Biochemist: The target is small ribosomal subunit protein uS15, with this sequence: MYLSPEKKAEIFKQHGEVETNTGSAEGQVALFTYRIAHLTEHLKKNRKDFSTQLSLQKLVGKRRGILAYLYKKDIERYRAIIKALSLRDIIKQK

The starting design is a 64-residue minibinder: QDFEGLSPEEVLARISFLNAQDMVREGRSEEEVRRYFEAIRPYHEDYLDKYPDELREIMRALGQ

Predicted starting complex, target first:
């Protein structure tokens, strides 16, 4: 399901240091992680929902791209955000 | 189906194999199964070794 304006602001406040910091890589990763978690839980209960499956694939790819950027640009920021969001170290394993 | 402990990427991969396997068992055409399985290739390609029975059944249906 889709992200309400209130929840979006909470996510960026929590991970972007200010509510309106929507341009930070960490804020974007956190936003995508929230959306990914929602769609993943939906898909676990409705695995034949192919529209949701495709949406989840796109979001996972977008998040991976931002994480790869952080990994190359500032490894300490990368390590911090994957720890904060309890993500596996996906980029290093490639 | 038990998705406990799986990352979103692993969930995508497992669902992909399960859905393709279901399509084969439902009698879907080779073209339909191939089209579906190829559409999700970026997310199941890294997990081929984790689902050997499902992969074998799917590949058999695809003539491989």
């Amino acid at each position: 399901m889709y992200l309400s304006p209130e929840k979006k602001a909470e996510i960026f406040k929590q991970h972007g240091e200010v509510e309106t910091n929507t341009g930070s890589a960490e804020g974007q990763v956190a936003l995508f992680t929230y959306r990914i978690a929602h769609l993943t839980e939906h898909l676990k209960k409705n695995r034949k929902d192919f529209s949701t499956q495709l949406s989840l694939q796109k979001l996972v790819g977008k998040r991976r791209g931002i994480l790869a950027y952080l990994y190359k640009k500032d490894i300490e920021r990368y390590r911090a955000i994957i720890k904060a969001l309890s993500l596996r170290d996906i980029i290093k394993q490639k | 189906q038990d998705f406990e402990g799986l990352s979103p990427e692993e969930v995508l991969a497992r669902i992909s194999f399960l859905n393709a396997q279901d399509m084969v068992r439902e009698g879907r055409s080779e073209e339909e199964v191939r089209r579906y399985f190829e559409a999700i290739r970026p997310y199941h390609e890294d997990y081929l070794d984790k689902y050997p029975d499902e992969l074998r059944e799917i590949m058999r249906a695809l003539g491989q």

How does it sit on the target?

Structural biologist: The structures and outcomes here are all predictions, so experiments might show something different. The binder's first helix lies along the target, with P8, V11, L12 and I15 against a surface that includes target I36, T40, L43 and L56. At one end, binder E9 and E10 form salt bridges with target R63 and R88. At the other, binder N19, D22 and E26 meet the target loop carrying R47 and K48. The binder's second helix contributes Y36 and Y43.

Biochemist: The first variant combines N19D and I40T. Binder N19 hydrogen-bonds to target R47 and rests against K48 and F50, while binder I40 only grazes target Q53 and Q57. Is predicted binding tighter or looser?

Structural biologist: Tighter, and this becomes the working design. D19 forms salt bridges with target R47 and K48 and a hydrogen bond to Q53, while the binder's new T40 makes no lasting contact. A carboxylate seems a reasonable partner for a basic loop, but this variant alone cannot tell us which substitution helps.

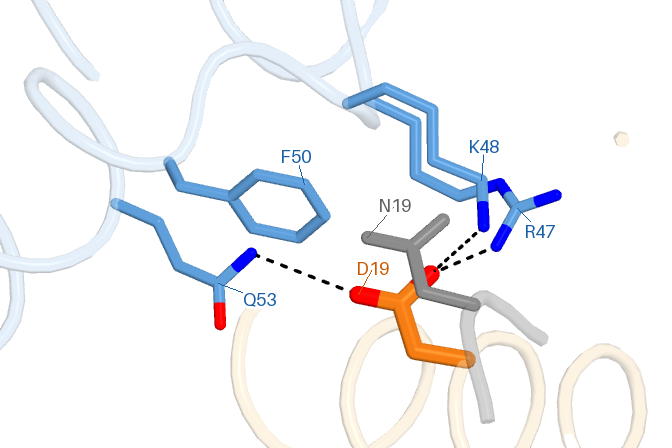
Binder N19D near target R47, K48, F50 and Q53, with the old side chain gray, the new one orange and target residues blue. Throughout, dashed lines are the polar contacts of just the one model drawn; the discussion ignores those that don't recur across predictions.

Biochemist: Binder V11 sits against target T40. What is the expected binding outcome of V11S?

Structural biologist: Probably much diminished binding, so V11 stays. Serine hydrogen-bonds to target K44, but the binder shifts, its P8 leaving target I36 and its E9 leaving target V60 and I90. Valine's nonpolar bulk probably helps seat the helix in a way that a small polar group cannot.

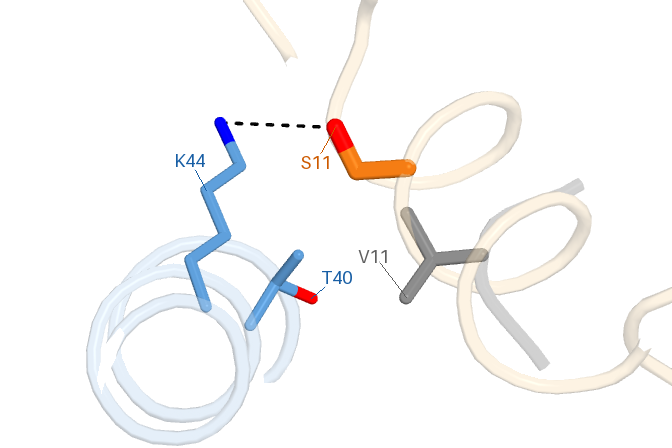
Binder V11S beside target T40 and K44.

Biochemist: Binder L6, in a loop, brushes target K44, and binder L12 nestles against target L56, Q57 and V60. Up, down, or flat: modelled binding after L6E with L12P?

Structural biologist: Far down, and neither is kept. No reliable bound arrangement emerges, so there are no new contacts to describe. Proline lacks the backbone NH that a helix uses for hydrogen bonding and could distort this one, though L6E may also contribute.

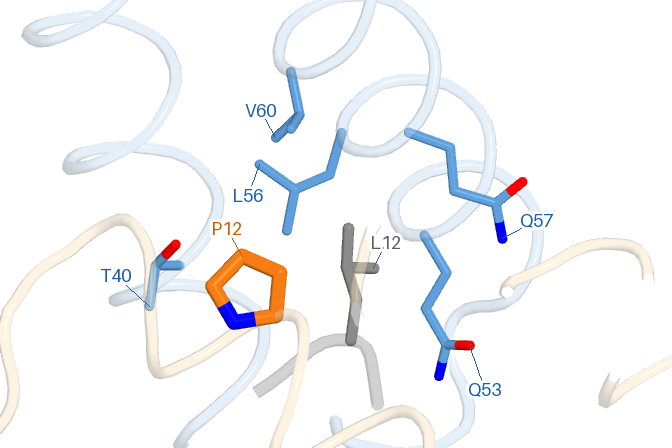
Binder L12P with target T40, Q53, L56, Q57 and V60.

Biochemist: Binder F3 leans on target K44, and L12 again starts against target L56, Q57 and V60. Can you tell me whether F3L with L12I damages the interface?

Structural biologist: Yes, binding is predicted to suffer, so the working design stands. Both new side chains keep the same partners, although binder P8 loses touch with target T40. The fit may be less snug, but I cannot divide the cost between the substitutions.

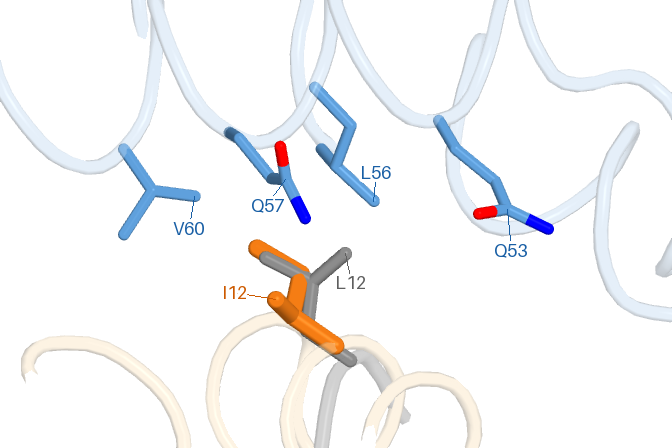
Binder L12I facing target Q53, L56, Q57 and V60.

Biochemist: Binder E9 lies against target V60 and I90 and forms a salt bridge with R63. Is binding preserved in the E9F variant?

Structural biologist: No, it is predicted to be reduced, and E9 remains. Phenylalanine only skims target V60 and cannot form the salt bridge. Glutamate probably suits this spot because its methylenes cover nonpolar surface while its charged tip pairs with arginine.

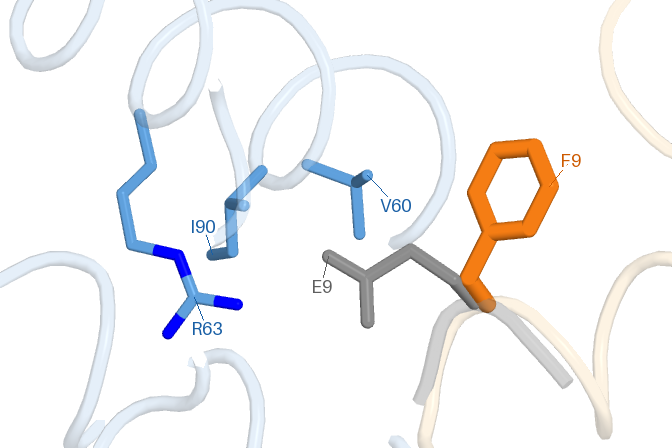
Binder E9F near target V60, R63 and I90.

Biochemist: Binder P8 contacts target I36 and T40, while binder Y36 now just grazes target Q53. Predict the direction in which P8R with Y36S shifts affinity.

Structural biologist: Downward; expected affinity drops sharply, and both are discarded. The binder cannot be placed on the target with any certainty. Proline suits the start of a helix, and a long, charged arginine may not fit its niche. Losing the tyrosine ring could also disturb the binder, so the cause is unresolved.

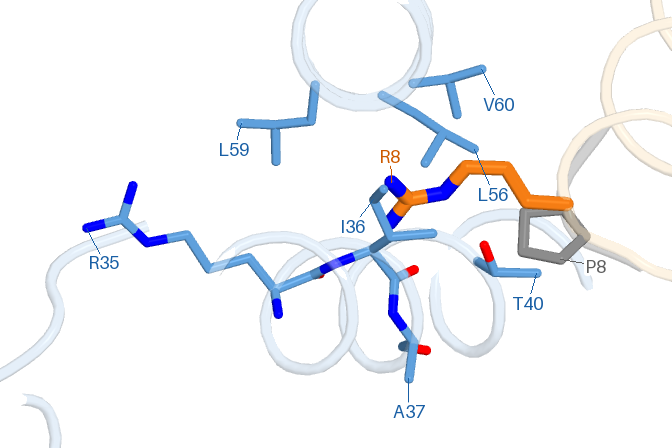
Binder P8R, laid onto the earlier design's pose, among target residues including I36, T40, L56 and V60.

Biochemist: Back to binder L12, against target L56, Q57 and V60. Tighter or looser binding after L12M?

Structural biologist: Looser, by prediction, so leucine stays. Methionine reaches the same residues, while binder E9 loses contact with target I90. A slimmer, more flexible chain may fill this space less well than leucine's forked end.

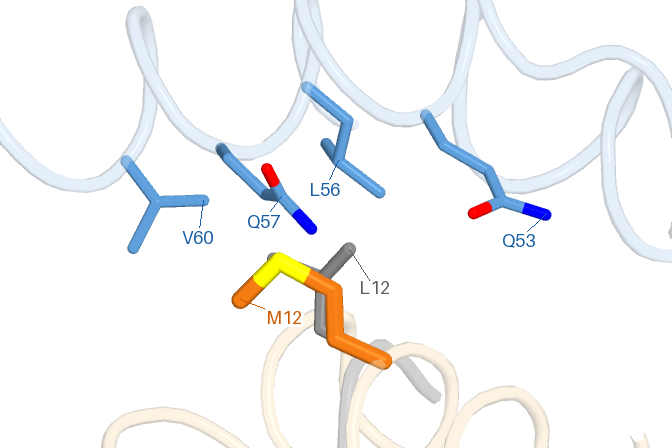
Binder L12M beside target Q53, L56, Q57 and V60.

Biochemist: Binder I15 touches target L43 and R47. What outcome do you expect from I15V?

Structural biologist: Improved binding is expected, and V15 joins the working design. Valine keeps both partners. In addition, binder V11 regains contact with target K44, and binder Y36 recovers a hydrogen bond to target Q53. Trimming one carbon may let the neighbouring side chains settle closer.

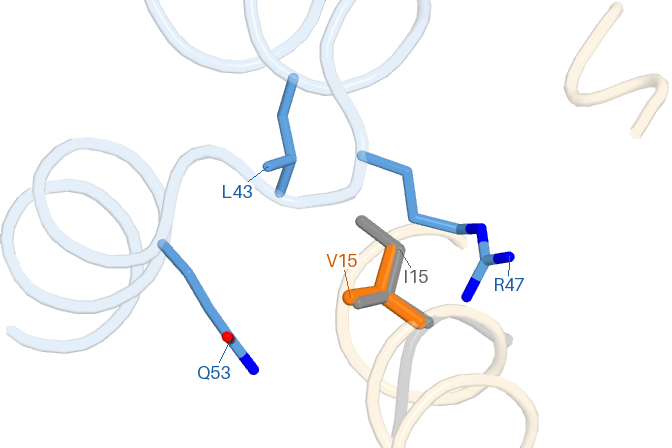
Binder I15V with target L43, R47 and Q53.

Biochemist: With V15 in place, binder L12 still meets target L56, Q57 and V60. Does computed binding go up, down or stay flat after L12I alone?

Structural biologist: Down, so L12 is retained. Isoleucine has the same partners, so the contacts alone do not explain it. Because the two residues are isomers, I suspect shape: branching next to the backbone may fit this site poorly.

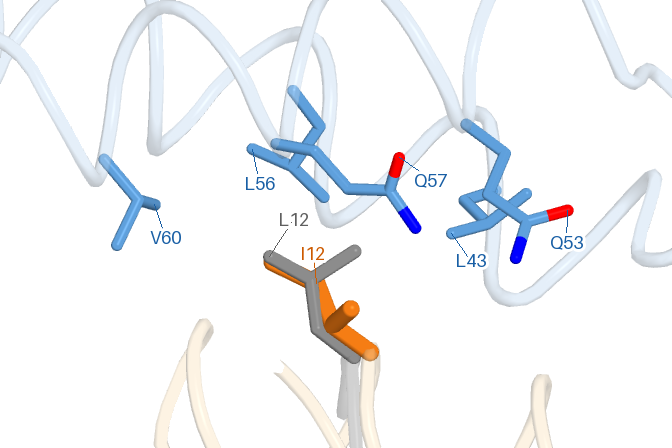
Binder L12I among target L43, Q53, L56, Q57 and V60.

Biochemist: Binder D19 now has a salt bridge with target R47. Would the reversion D19N damage the interface?

Structural biologist: No, it is predicted to benefit binding, and N19 returns to the working design. It hydrogen-bonds to target R47, including its backbone, and rests on F50. Binder D22 and E26 gain contacts with target K48, as does binder Y36 with target F50. An amide can donate a hydrogen bond where a carboxylate cannot, which may suit this loop better. The earlier gain might therefore have come from I40T, though I15V has since changed the setting.

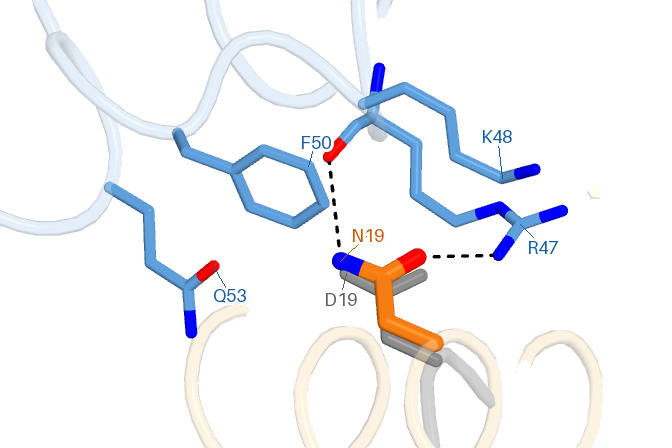
Binder D19N near target R47, K48, F50 and Q53.

Biochemist: Binder S7, just before the first helix, touches target R88. Is binding preserved with S7D?

Structural biologist: Yes, essentially preserved in the prediction, and the working design keeps S7. Aspartate forms a salt bridge with target R88, but binder E10 loses its own, so one pairing apparently just replaces another.

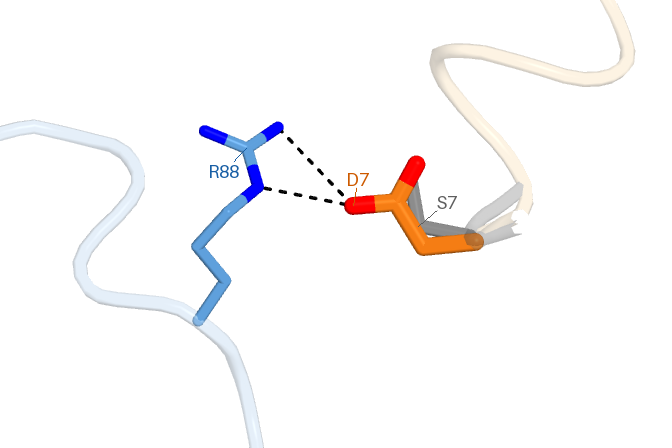
Binder S7D beside target R88.

Biochemist: Binder Y43, on the second helix, lies against target Q57. Which way does Y43F shift predicted affinity?

Structural biologist: Neither way to speak of, so Y43 stays. Phenylalanine rests on the same glutamine, suggesting that the ring provides the contact and the hydroxyl adds little.

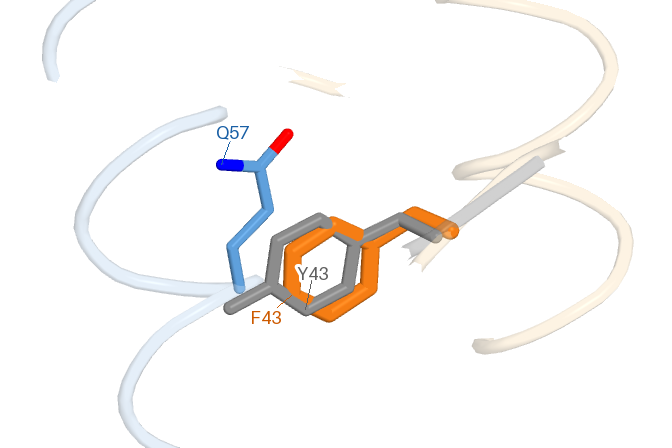
Binder Y43F beside target Q57.

Biochemist: Binder L12 contacts target L56, Q57 and V60, and binder E26 forms a salt bridge with target K48. Tighter or looser after L12V with E26P?

Structural biologist: Much looser, as modelled, and neither is carried forward. V12 no longer reaches target V60, and P26 has no stable target contact. Shorter reach, the missing charge pair and proline's strain on the helix could each play a part.

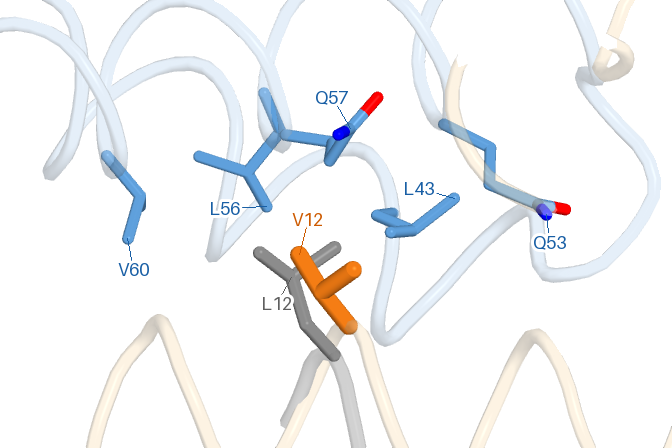
Binder L12V with target L43, Q53, L56, Q57 and V60.

Biochemist: Binder Q21 is in the first helix but makes no persistent contact with the target. What is the expected outcome of Q21M?

Structural biologist: Greatly diminished predicted binding, so Q21 is kept. Methionine does not engage the target either. Binder P8 and D22 lose their packing against target T40 and K48 respectively, while binder Y43 gains contacts with target Q57 and V60. These changes do not readily explain so large an effect.

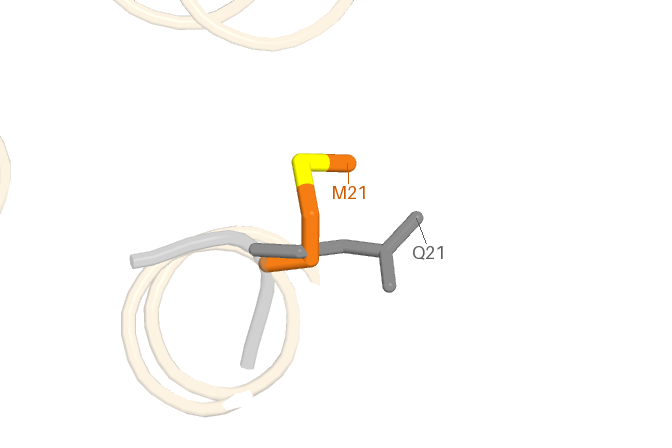
Binder Q21M, with no target residue close enough to be drawn.

Biochemist: Binder N19 hydrogen-bonds to target R47 and touches F50. Up, down, or flat: predicted binding after N19V?

Structural biologist: Steeply down, and N19 remains. Valine sits against target R47, K48 and F50, but the hydrogen bonds are gone, as is the salt bridge from binder D22 to target K48. Together with the aspartate comparison, this suggests that the amide's hydrogen bonding matters more than charge or nonpolar contact.

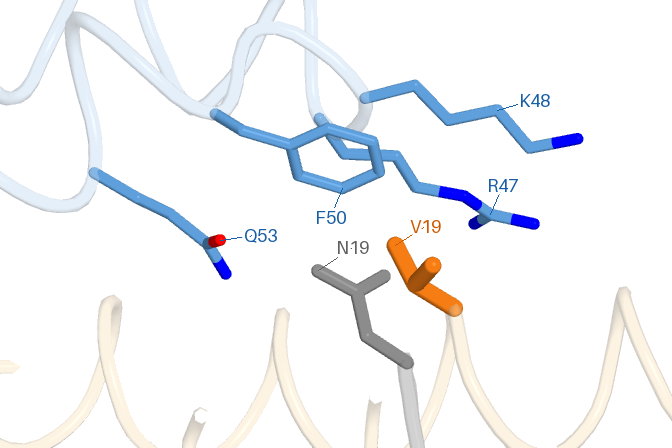
Binder N19V near target R47, K48, F50 and Q53.

Biochemist: Binder V15 rests against target L43 and R47. Can you tell me whether V15Q damages the interface?

Structural biologist: Yes, binding is expected to suffer badly, so V15 stays. Glutamine keeps those partners, reaches target Q53 and hydrogen-bonds to the R47 backbone, yet binder P8 and D22 lose packing against target T40 and K48. Since valine also outperforms isoleucine, space is probably limited, and burying a polar amide may cost more than its hydrogen bond returns.

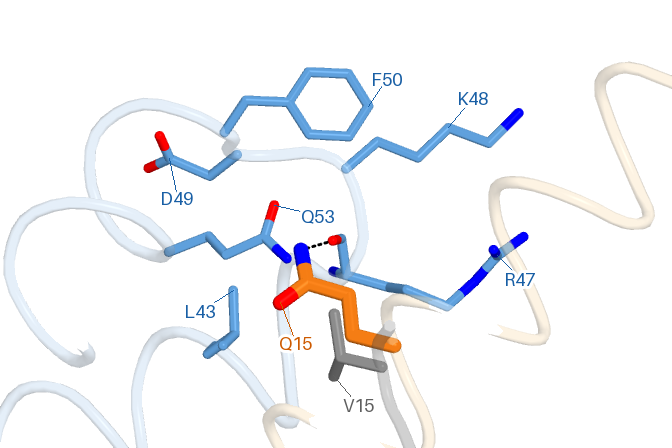
Binder V15Q among target residues including L43, R47 and Q53.

Biochemist: Which design comes out best overall?

Structural biologist: The one carrying I15V and I40T, with position 19 back to asparagine. It is predicted to bind far better than the start, with a confidently modelled interface. Its sequence is: QDFEGLSPEEVLARVSFLNAQDMVREGRSEEEVRRYFEATRPYHEDYLDKYPDELREIMRALGQ

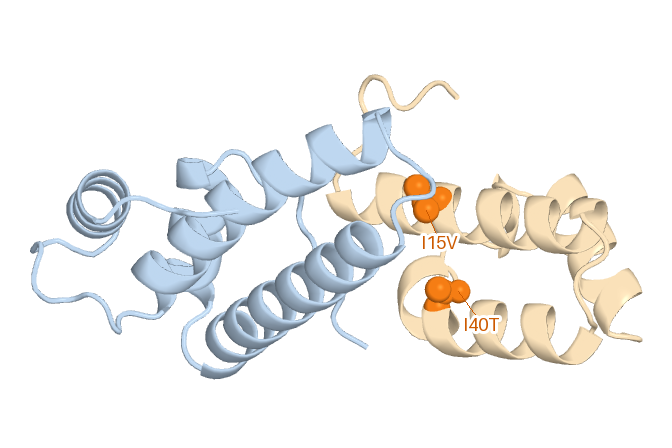
The whole final complex, with the target pale blue, the binder pale orange and the side chains changed by I15V and I40T as orange spheres.

Biochemist: So what does this target want from a binder?

Structural biologist: The predictions favor a helix with a closely fitted nonpolar middle and acidic ends. In the middle, they prefer binder P8 against target I36 and T40, valine at 11 against target T40 and K44, leucine at 12 across target L56, Q57 and V60, and a compact valine at 15 against target L43 and R47. Asparagine at 19 supplies hydrogen bonds to the target's R47 loop. Binder E9 and E10 pair with target R63 and R88, and binder D22 and E26 with the basic patch of target R47 and K48.

Around the edges, binder position 7 accepts serine or aspartate, and 43 accepts tyrosine or phenylalanine. Threonine at binder position 40 is carried along without a test of its own, and Q21 is worth keeping although its role is unclear. The predictions argue against reshaping L12, putting polar side chains at 11 or 15, or trading E9 or N19 for nonpolar ones. New prolines in the first helix also look risky, though they appear only alongside other substitutions. Above all, the predictions favor side chains that keep the whole helix seated over ones that merely add a local contact.